The starting design was a 66-residue minibinder directed against orotate phosphoribosyltransferase from Bacillota.

Target sequence: MNIDNREELKKLLDAQAFERRQVVLSSGKTSNYYFDGRKVSLNPMGAYLIANIICDMIKDDEVDAVGGLTLGADPIVGALGVAAYQRNMPLTLFIVRKEPKKHGTMRQIEGPPLKPGQRVVVVDDVITTGGSIIKAVQAVRKVGCEVVKAIALVDRQEGGAEALEKMGVKVQPVFTAAEFGL

Starting binder sequence: GKDFLRQFLEEMDFTEEEIEKALELFEKAKGKKDPDEIIKKLLAIFEKKGYDAELFLEFFKDILNQ

Computed backbone of the complex, before any changes:
């Protein structure tokens, strides 16, 4: 889209998605802030901005499908559906379950079916270790798709982007934690 | 490190038993001159979960080198 959308999204994330306090992460490790991207991705203005920024980020990559691991990806994917329709971008949208209903990759992916050979972007609201993204990447690759890149709203810059790159997943975050003074 | 690996495995929805086993293997490998056999056991945990284990080989080598 344009620089104004990115600046407006940054302001909204800074105001609503970060809590600057001591927190204990799921690993037991402490952090000086908490991030909840859904405070913004479930905000109508946030959803609009996110979807249009991501559409801009992928428009030249011949992307067939966009999706990610539940629940961080779900509002982003939904908003992308509206923006993609408005732009006449033919995208397949999907969600990856945390656990498949039964054994098999296809039962792990919700939405219209993916097809072998399709070019896929994986989305999420945050990169911490990259585990959520790689889980979605593995599910998509089991179908026979190519993962073009992963997009997250915020990269915490705590090693996750580096881990993903070493696992062969190109990472393009919208923002880094440094951009919020973190 | 060990804390990063724990969080990574939690994000991938491994069970606490699987995480504890993986962390135990990680600690055994960290002090070894030739950790290859232990790395194979780490990769086997991922393979049993249904992942393409070779994707994680370089990841394990890197976090063991610190």
């Amino acid at each position: 889209m344009n620089i104004d959308n990115r600046e407006e999204l940054k302001k909204l994330l800074d105001a609503q998605a970060f809590e600057r306090r001591q927190v204990v992460l799921s690993s037991g490790k402490t952090s000086n802030y908490y991030f909840d991207g859904r405070k913004v991705s479930l905000n109508p203005m946030g959803a609009y901005l996110i979807a249009n920024i991501i559409c801009d980020m992928i428009k030249d990559d011949e992307v067939d499908a966009v999706g990610g691991l539940t629940l961080g990806a779900d509002p982003i994917v939904g908003a992308l559906g509206v923006a993609a329709y408005q732009r006449n971008m033919p995208l397949t949208l999907f969600i990856v379950r945390k656990e498949p209903k039964k054994h098999g990759t296809m039962r792990q992916i919700e939405g219209p079916p993916l097809k072998p050979g399709q070019r896929v972007v994986v989305v999420d609201d945050v990169i911490t270790t990259g585990g959520s993204i790689i889980k979605a990447v593995q599910a998509v690759r089991k179908v026979g798709c190519e993962v073009v890149k992963a997009i997250a709203l915020v990269d915490r810059q705590e090693g996750g982007a580096e881990a993903l790159e070493k696992m062969g997943v190109k990472v393009q975050p919208v923002f880094t934690a440094a951009e919020f003074g973190l | 490190g060990k804390d990063f690996l724990r969080q990574f495995l939690e994000e991938m929805d491994f069970t606490e038993e699987e995480i504890e086993k993986a962390l135990e293997l990680f600690e055994k490998a960290k002090g070894k001159k030739d950790p290859d056999e232990i790395i194979k056991k780490l990769l086997a945990i991922f393979e049993k979960k249904g992942y393409d284990a070779e994707l994680f080989l370089e990841f394990f080598k890197d976090i063991l080198n610190q």

All structures and effects reported here were computed, and none was measured.

The binder met the target through helices 1 and 4 and nearby loops. On helix 1, E11 hydrogen-bonded into the target's T129–S132 segment, where a loop runs into a helix, with F4, F8 and M12 packed alongside. On helix 4, L55, F56 and F59 covered a nonpolar patch around the target's I134 and M167. At the margins, binder D13 and D62 formed salt bridges with target K135 and K166, respectively. Each candidate was compared with the template, the best design up to that point.

## Candidate 1: G50Y

Binder G50, in a loop, hydrogen-bonded through its backbone to target K142. Substituting tyrosine was computed to be unfavorable. Y50 lay against K135 and lost the bond, while the binder's Y51 moved from K135 and Q138 to K142. The added ring probably displaced its neighbour from a better position.

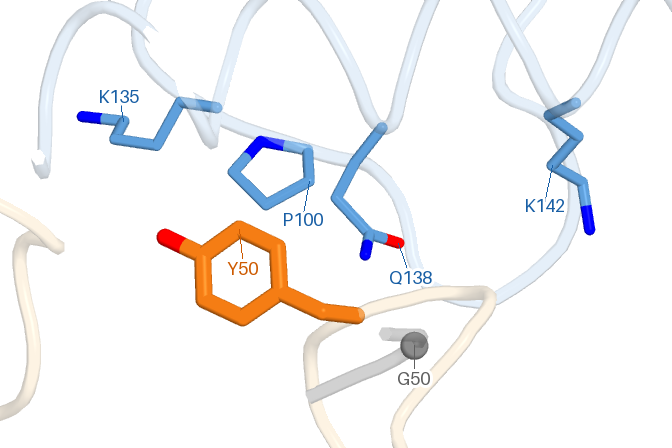
G50Y near target K135, Q138 and K142, with the old side chain gray, the new one orange and target residues blue. Dashes in these pictures mark polar contacts in a single prediction; the description keeps to bonds found in a majority of the models.

## Candidate 2: Q7K and E11K

In helix 1, Q7 rested on target T129, and E11 hydrogen-bonded to T129 and the backbone of T129, G131 and S132. With lysine at both positions, predicted affinity was far lower, and the binder could not be placed reliably. Backbone amides at the start of a helix suit a negative group, so reversing the charge of E11 is a plausible cause, although Q7K may have contributed.

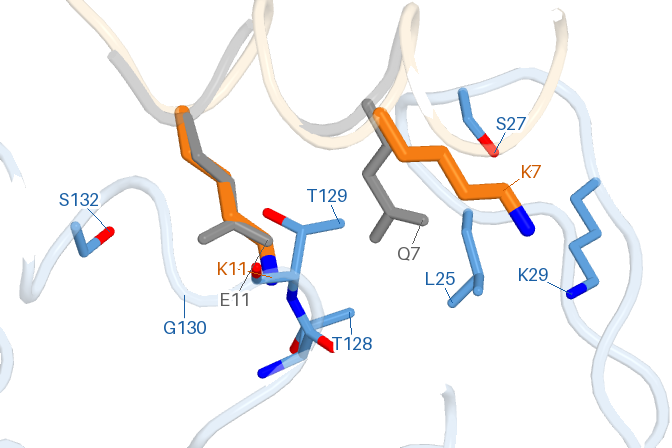
Q7K and E11K laid onto the template's pose, near target S27, K29, T129 and S132.

## Candidate 3: F8L

The ring of F8, in helix 1, contacted target T129, G131, I134 and M167. The leucine variant scored above the template and replaced it. L8 touched only T129, but binder E11 gained hydrogen bonds to T128 and S132 while losing the one to the G131 backbone; binder D52 also lost its bond to Q138. A more compact side chain may have let helix 1 seat its glutamate better.

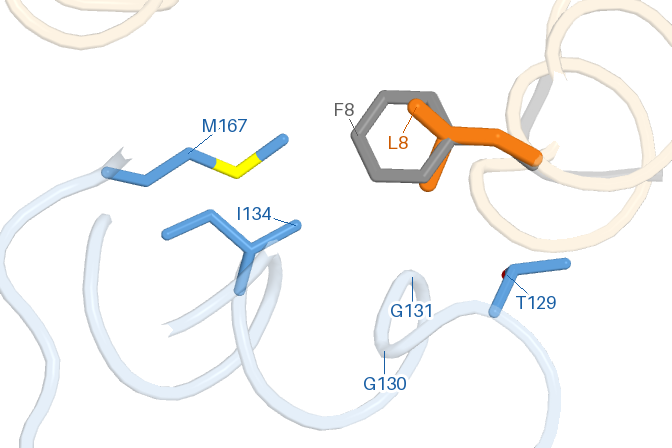
F8L beside target T129, G131, I134 and M167.

## Candidate 4: E11D and E58W

Binder E11 now bonded to target T128, T129 and S132, whereas E58, in helix 4, only grazed K166. Together, the substitutions were expected to reduce affinity greatly. D11 kept bonds to T128 and T129 but lost S132 and the backbone, and W58 remained peripheral. Aspartate has the same charge as glutamate but is one carbon shorter, which suggests a problem of reach, though its effect was not isolated.

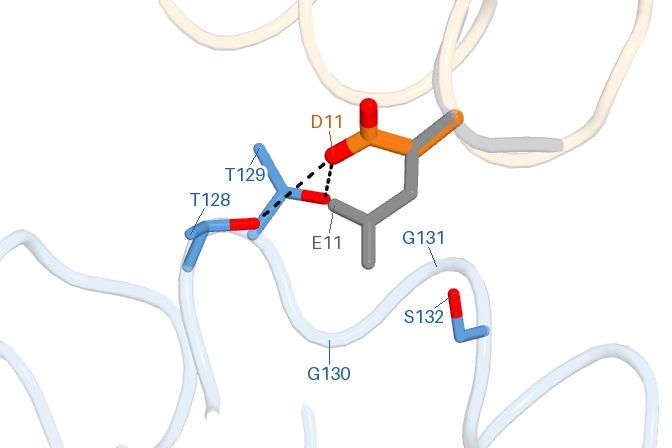
E11D beside target T128, T129, G131 and S132.

## Candidate 5: E11S and F56W

This candidate altered both the hydrogen-bonding E11 and helix 4's F56, which lay on target I134 and M167. It scored far below the template, with no dependable binding geometry. Serine lacks the length and charge of glutamate, and tryptophan may have crowded the nonpolar patch; either could have been responsible.

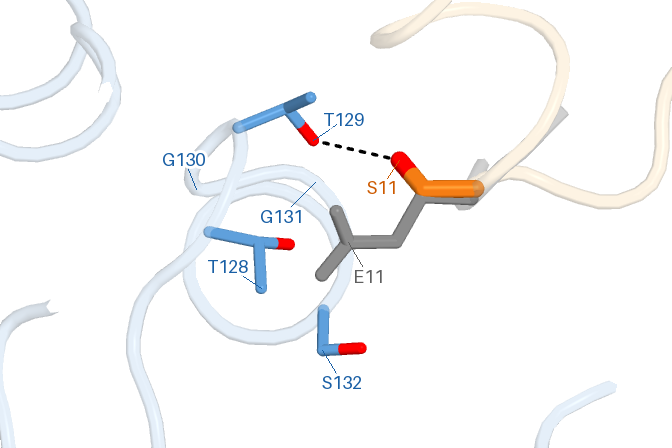
E11S near target T128, T129, G131 and S132.

## Candidate 6: L8K and D52S

Binder L8 sat against target T129, and the loop residue D52 had only marginal contact with Q138. The pair of substitutions was computed to be strongly unfavorable, and the binder's position became uncertain. Burying a lysine among nonpolar side chains would be costly, but a change in the loop caused by D52S could not be excluded.

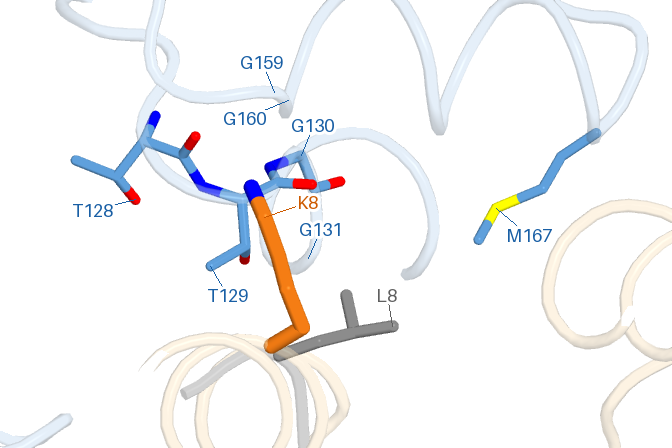
L8K laid onto the template's pose, near target T129, G131 and M167.

## Candidate 7: F4Y

Early in helix 1, F4 covered target T129, G159, G160 and A163. Predicted affinity was lower with tyrosine. Y4 stayed on T129 and hydrogen-bonded to its backbone, but left the other residues. Glycine and alanine offer a shallow surface that a ring can approach closely, and the new bond apparently did not repay the loss of that packing.

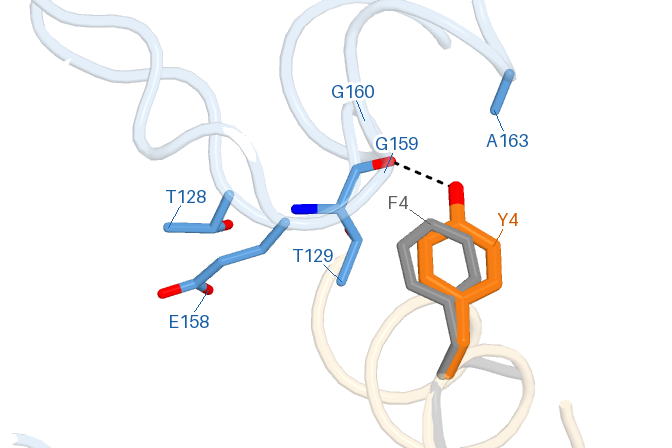
F4Y beside target T129, G159, G160 and A163.

## Candidate 8: L55F and E58P

In helix 4, L55 by now only brushed target Q138, R141, K166 and M167, and E58 only brushed K166. The double substitution was expected to enhance affinity, and this candidate became the template. F55 spread over I134, V137, Q138, M167 and V169, P58 settled against K166, and binder D52 regained its backbone bond to Q138. The larger ring probably filled space that leucine had left open, although the two substitutions shared the result.

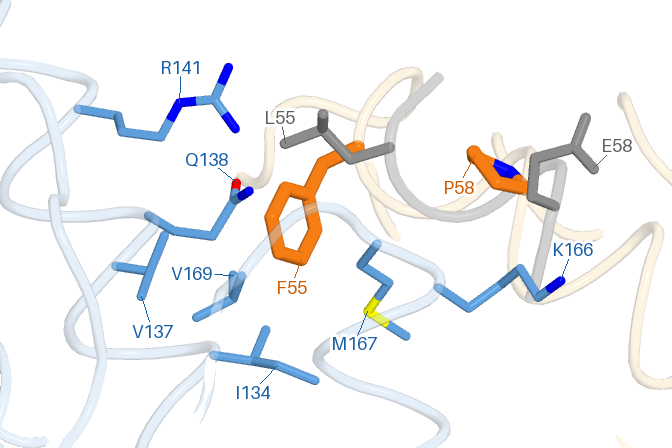
L55F and E58P with target I134, V137, Q138, K166, M167 and V169.

## Candidate 9: E10K and F59H

Helix 1's E10 hydrogen-bonded to target S26, and helix 4's F59 lay on A163 and M167. Changing both gave a far lower predicted affinity. K10 bonded to the backbone of S26 and H59 kept the same partners, so the contacts did little to explain the drop. A polar ring on a nonpolar surface and an added positive charge were both possible causes.

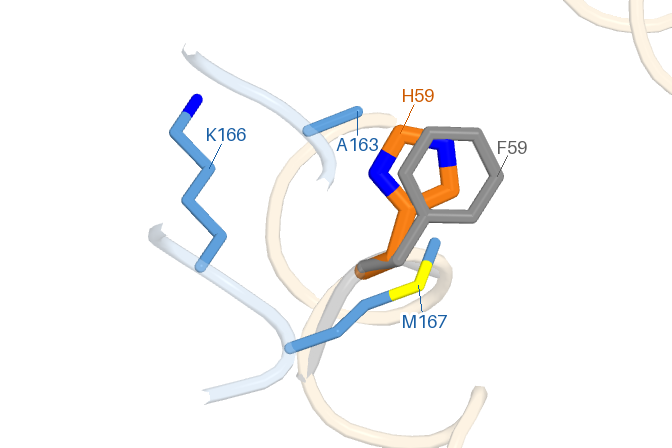
F59H beside target A163, K166 and M167.

## Candidate 10: Q7E and E11V

Binder Q7 was by this stage in faint contact with target S26 and T129, while E11 held its bonds to T128, T129 and S132. The candidate scored well below the template, by a large margin. E7 gained a hydrogen bond to S27, but V11 merely touched G131. Valine's side chain cannot hydrogen-bond, and a glutamate one turn away apparently could not stand in for E11.

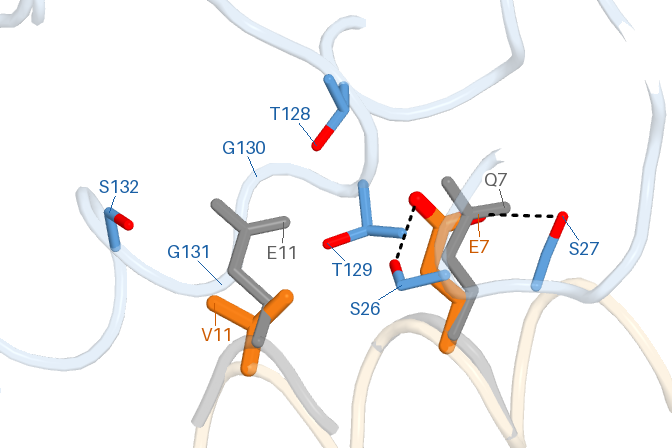
Q7E and E11V near target S27, T129, G131 and S132.

## Candidate 11: D3E

Near the start of helix 1, D3 skimmed target S27 and K29. Lengthening it to glutamate left predicted affinity essentially unchanged, and the template was kept. E3 only skimmed S27, as might be expected of a conservative substitution at the rim.

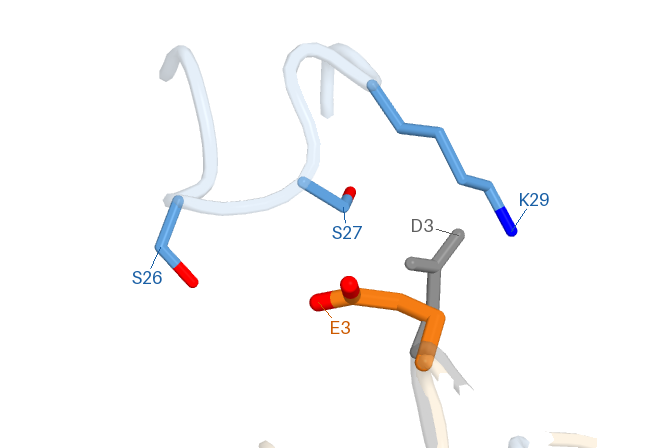
D3E near target S26, S27 and K29.

## Candidate 12: D62Y

D62, in helix 4, lay against target K166 and formed a salt bridge with it. The tyrosine variant scored about level with the template and was not adopted. Y62 kept the packing without the charge pairing. Either the salt bridge contributed little, as is common in exposed positions, or the ring compensated for it.

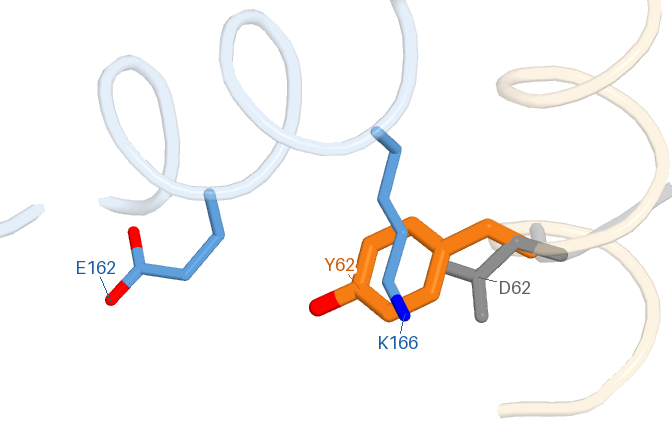
D62Y near target E162 and K166.

## Candidate 13: L8M and F56L

Binder L8 contacted target T129, and F56 contacted I134 and M167. This exchange of nonpolar residues was computed to be unfavorable. M8 extended to I134, whereas L56 withdrew from it. Elsewhere, binder M12 and Y51 gained contacts, but E10 lost its bond to S26 and F55 left Q138. Shape therefore seemed to matter as well as hydrophobicity, though neither substitution could be singled out.

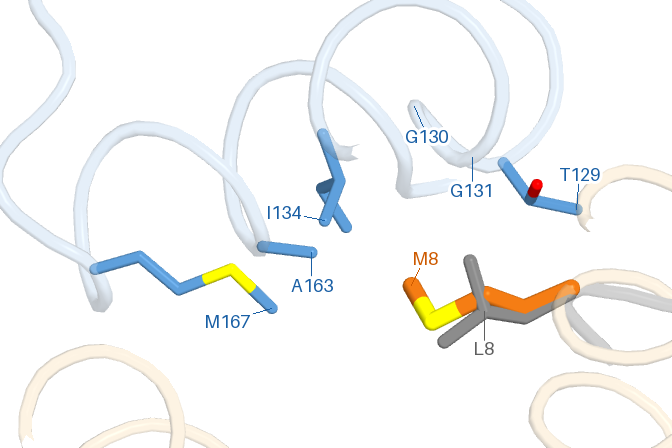
L8M beside target T129, G131, I134 and M167.

## Candidate 14: Q7D

Aspartate was placed at binder Q7, which lightly touched target S26 and T129. The substitution was computed to be roughly neutral, so the template stood. D7 gained a hydrogen bond to S27 and a salt bridge with K29. Such peripheral interactions compete with water, which may explain why they brought no clear benefit.

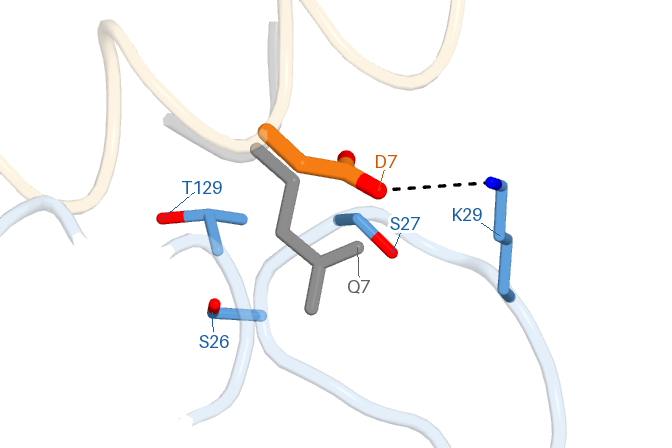
Q7D near target S26, S27, K29 and T129.

## Candidate 15: F56Y

Binder F56, on target I134 and M167, was given a hydroxyl group. This was expected to reduce affinity. Y56 kept both partners, but its neighbours rearranged: F55 lost I134, Y51 moved from K135 to I134, and the backbone bond to Q138 passed from D52 to G50. The hydroxyl probably disturbed a closely fitted nonpolar cluster.

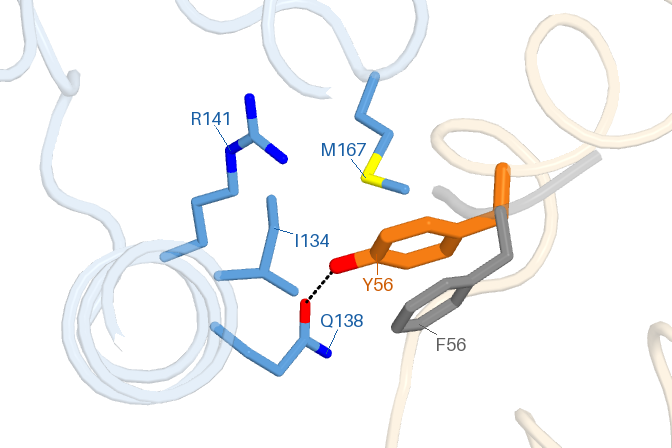
F56Y among target I134, Q138, R141 and M167.

## Candidate 16: M12Q

At the end of helix 1, M12 lay across target G131, I134 and K135. With glutamine, predicted affinity was much lower. Q12 retained only G131, and the adjacent binder E11 lost its bonds to the backbone of T129 and S132. Because the two side chains are similar in length, the result suggested that methionine's nonpolar character both covered I134 and helped to position the glutamate.

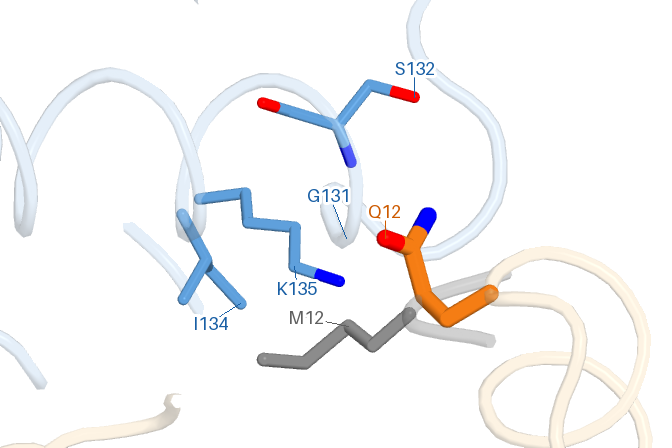
M12Q beside target G131, S132, I134 and K135.

## Candidate 17: P58T

P58, in helix 4, rested against target K166. The threonine variant scored below the template, and T58 made only glancing contact with the lysine. Proline's ring may have fitted the lysine's aliphatic stem or shaped the helix usefully. This suggested that proline had contributed in candidate 8, although threonine was not the original residue.

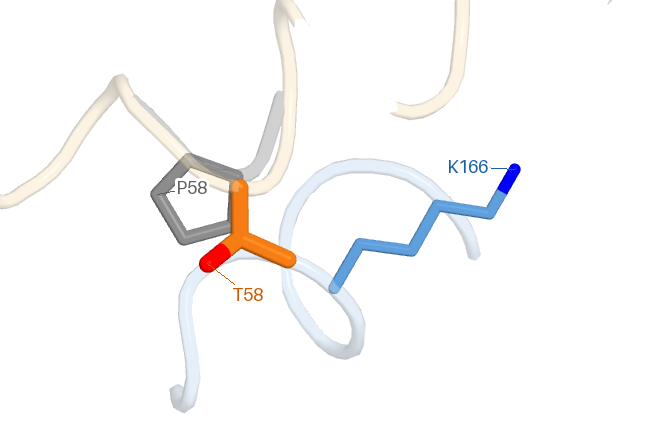
P58T beside target K166.

## Candidate 18: G50E

The binder's loop residue G50, bonded through its backbone to target K142, was changed to glutamate. Predicted affinity hardly moved, and the template was retained. E50 preserved the bond without forming a salt bridge, while binder Y51 lost contact with K135. Taken with G50Y, this suggested that the position could accept a side chain provided the backbone bond survived.

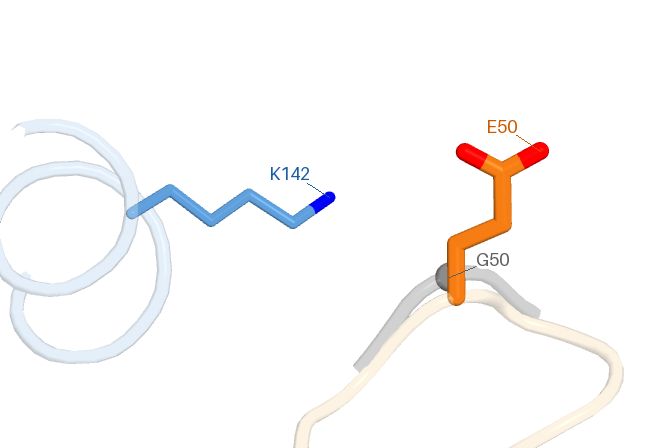
G50E beside target K142.

## The resulting design

The best design was candidate 8, which carried F8L, L55F and E58P. It scored far above the starting design, and its interface was predicted with confidence.

Final binder sequence: GKDFLRQLLEEMDFTEEEIEKALELFEKAKGKKDPDEIIKKLLAIFEKKGYDAEFFLPFFKDILNQ

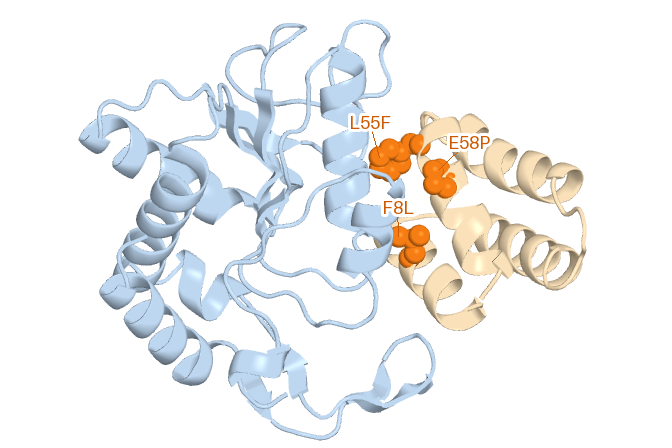
The final complex, with the target pale blue, the binder pale orange and the side chains that differ from the start as orange spheres.

## What the target wants from a binder

The predictions favored a glutamate at binder position 11, reaching into the target's T128–S132 segment, with methionine at 12 beside it. Every candidate that replaced E11 scored far lower, though each carried a second substitution, and M12Q alone had a similarly large effect. Nearby, they favored a compact leucine at 8 and phenylalanine at 4, lying over target G159, G160 and A163.

On helix 4, the predictions favored phenylalanines at 55, 56 and 59 to cover the surface formed by target I134, V137, A163, M167 and V169, with proline at 58 against K166. The evidence for 55 and 59 came only from paired substitutions. Binder positions 3, 7, 50 and 62 tolerated at least one alternative each, but a new salt bridge at the rim brought no clear predicted gain.

The changes to avoid, on these predictions, were shortening E11 or removing its charge, placing polar or charged groups among the packing residues, adding hydroxyls to F4 or F56, and putting a bulky ring at 50.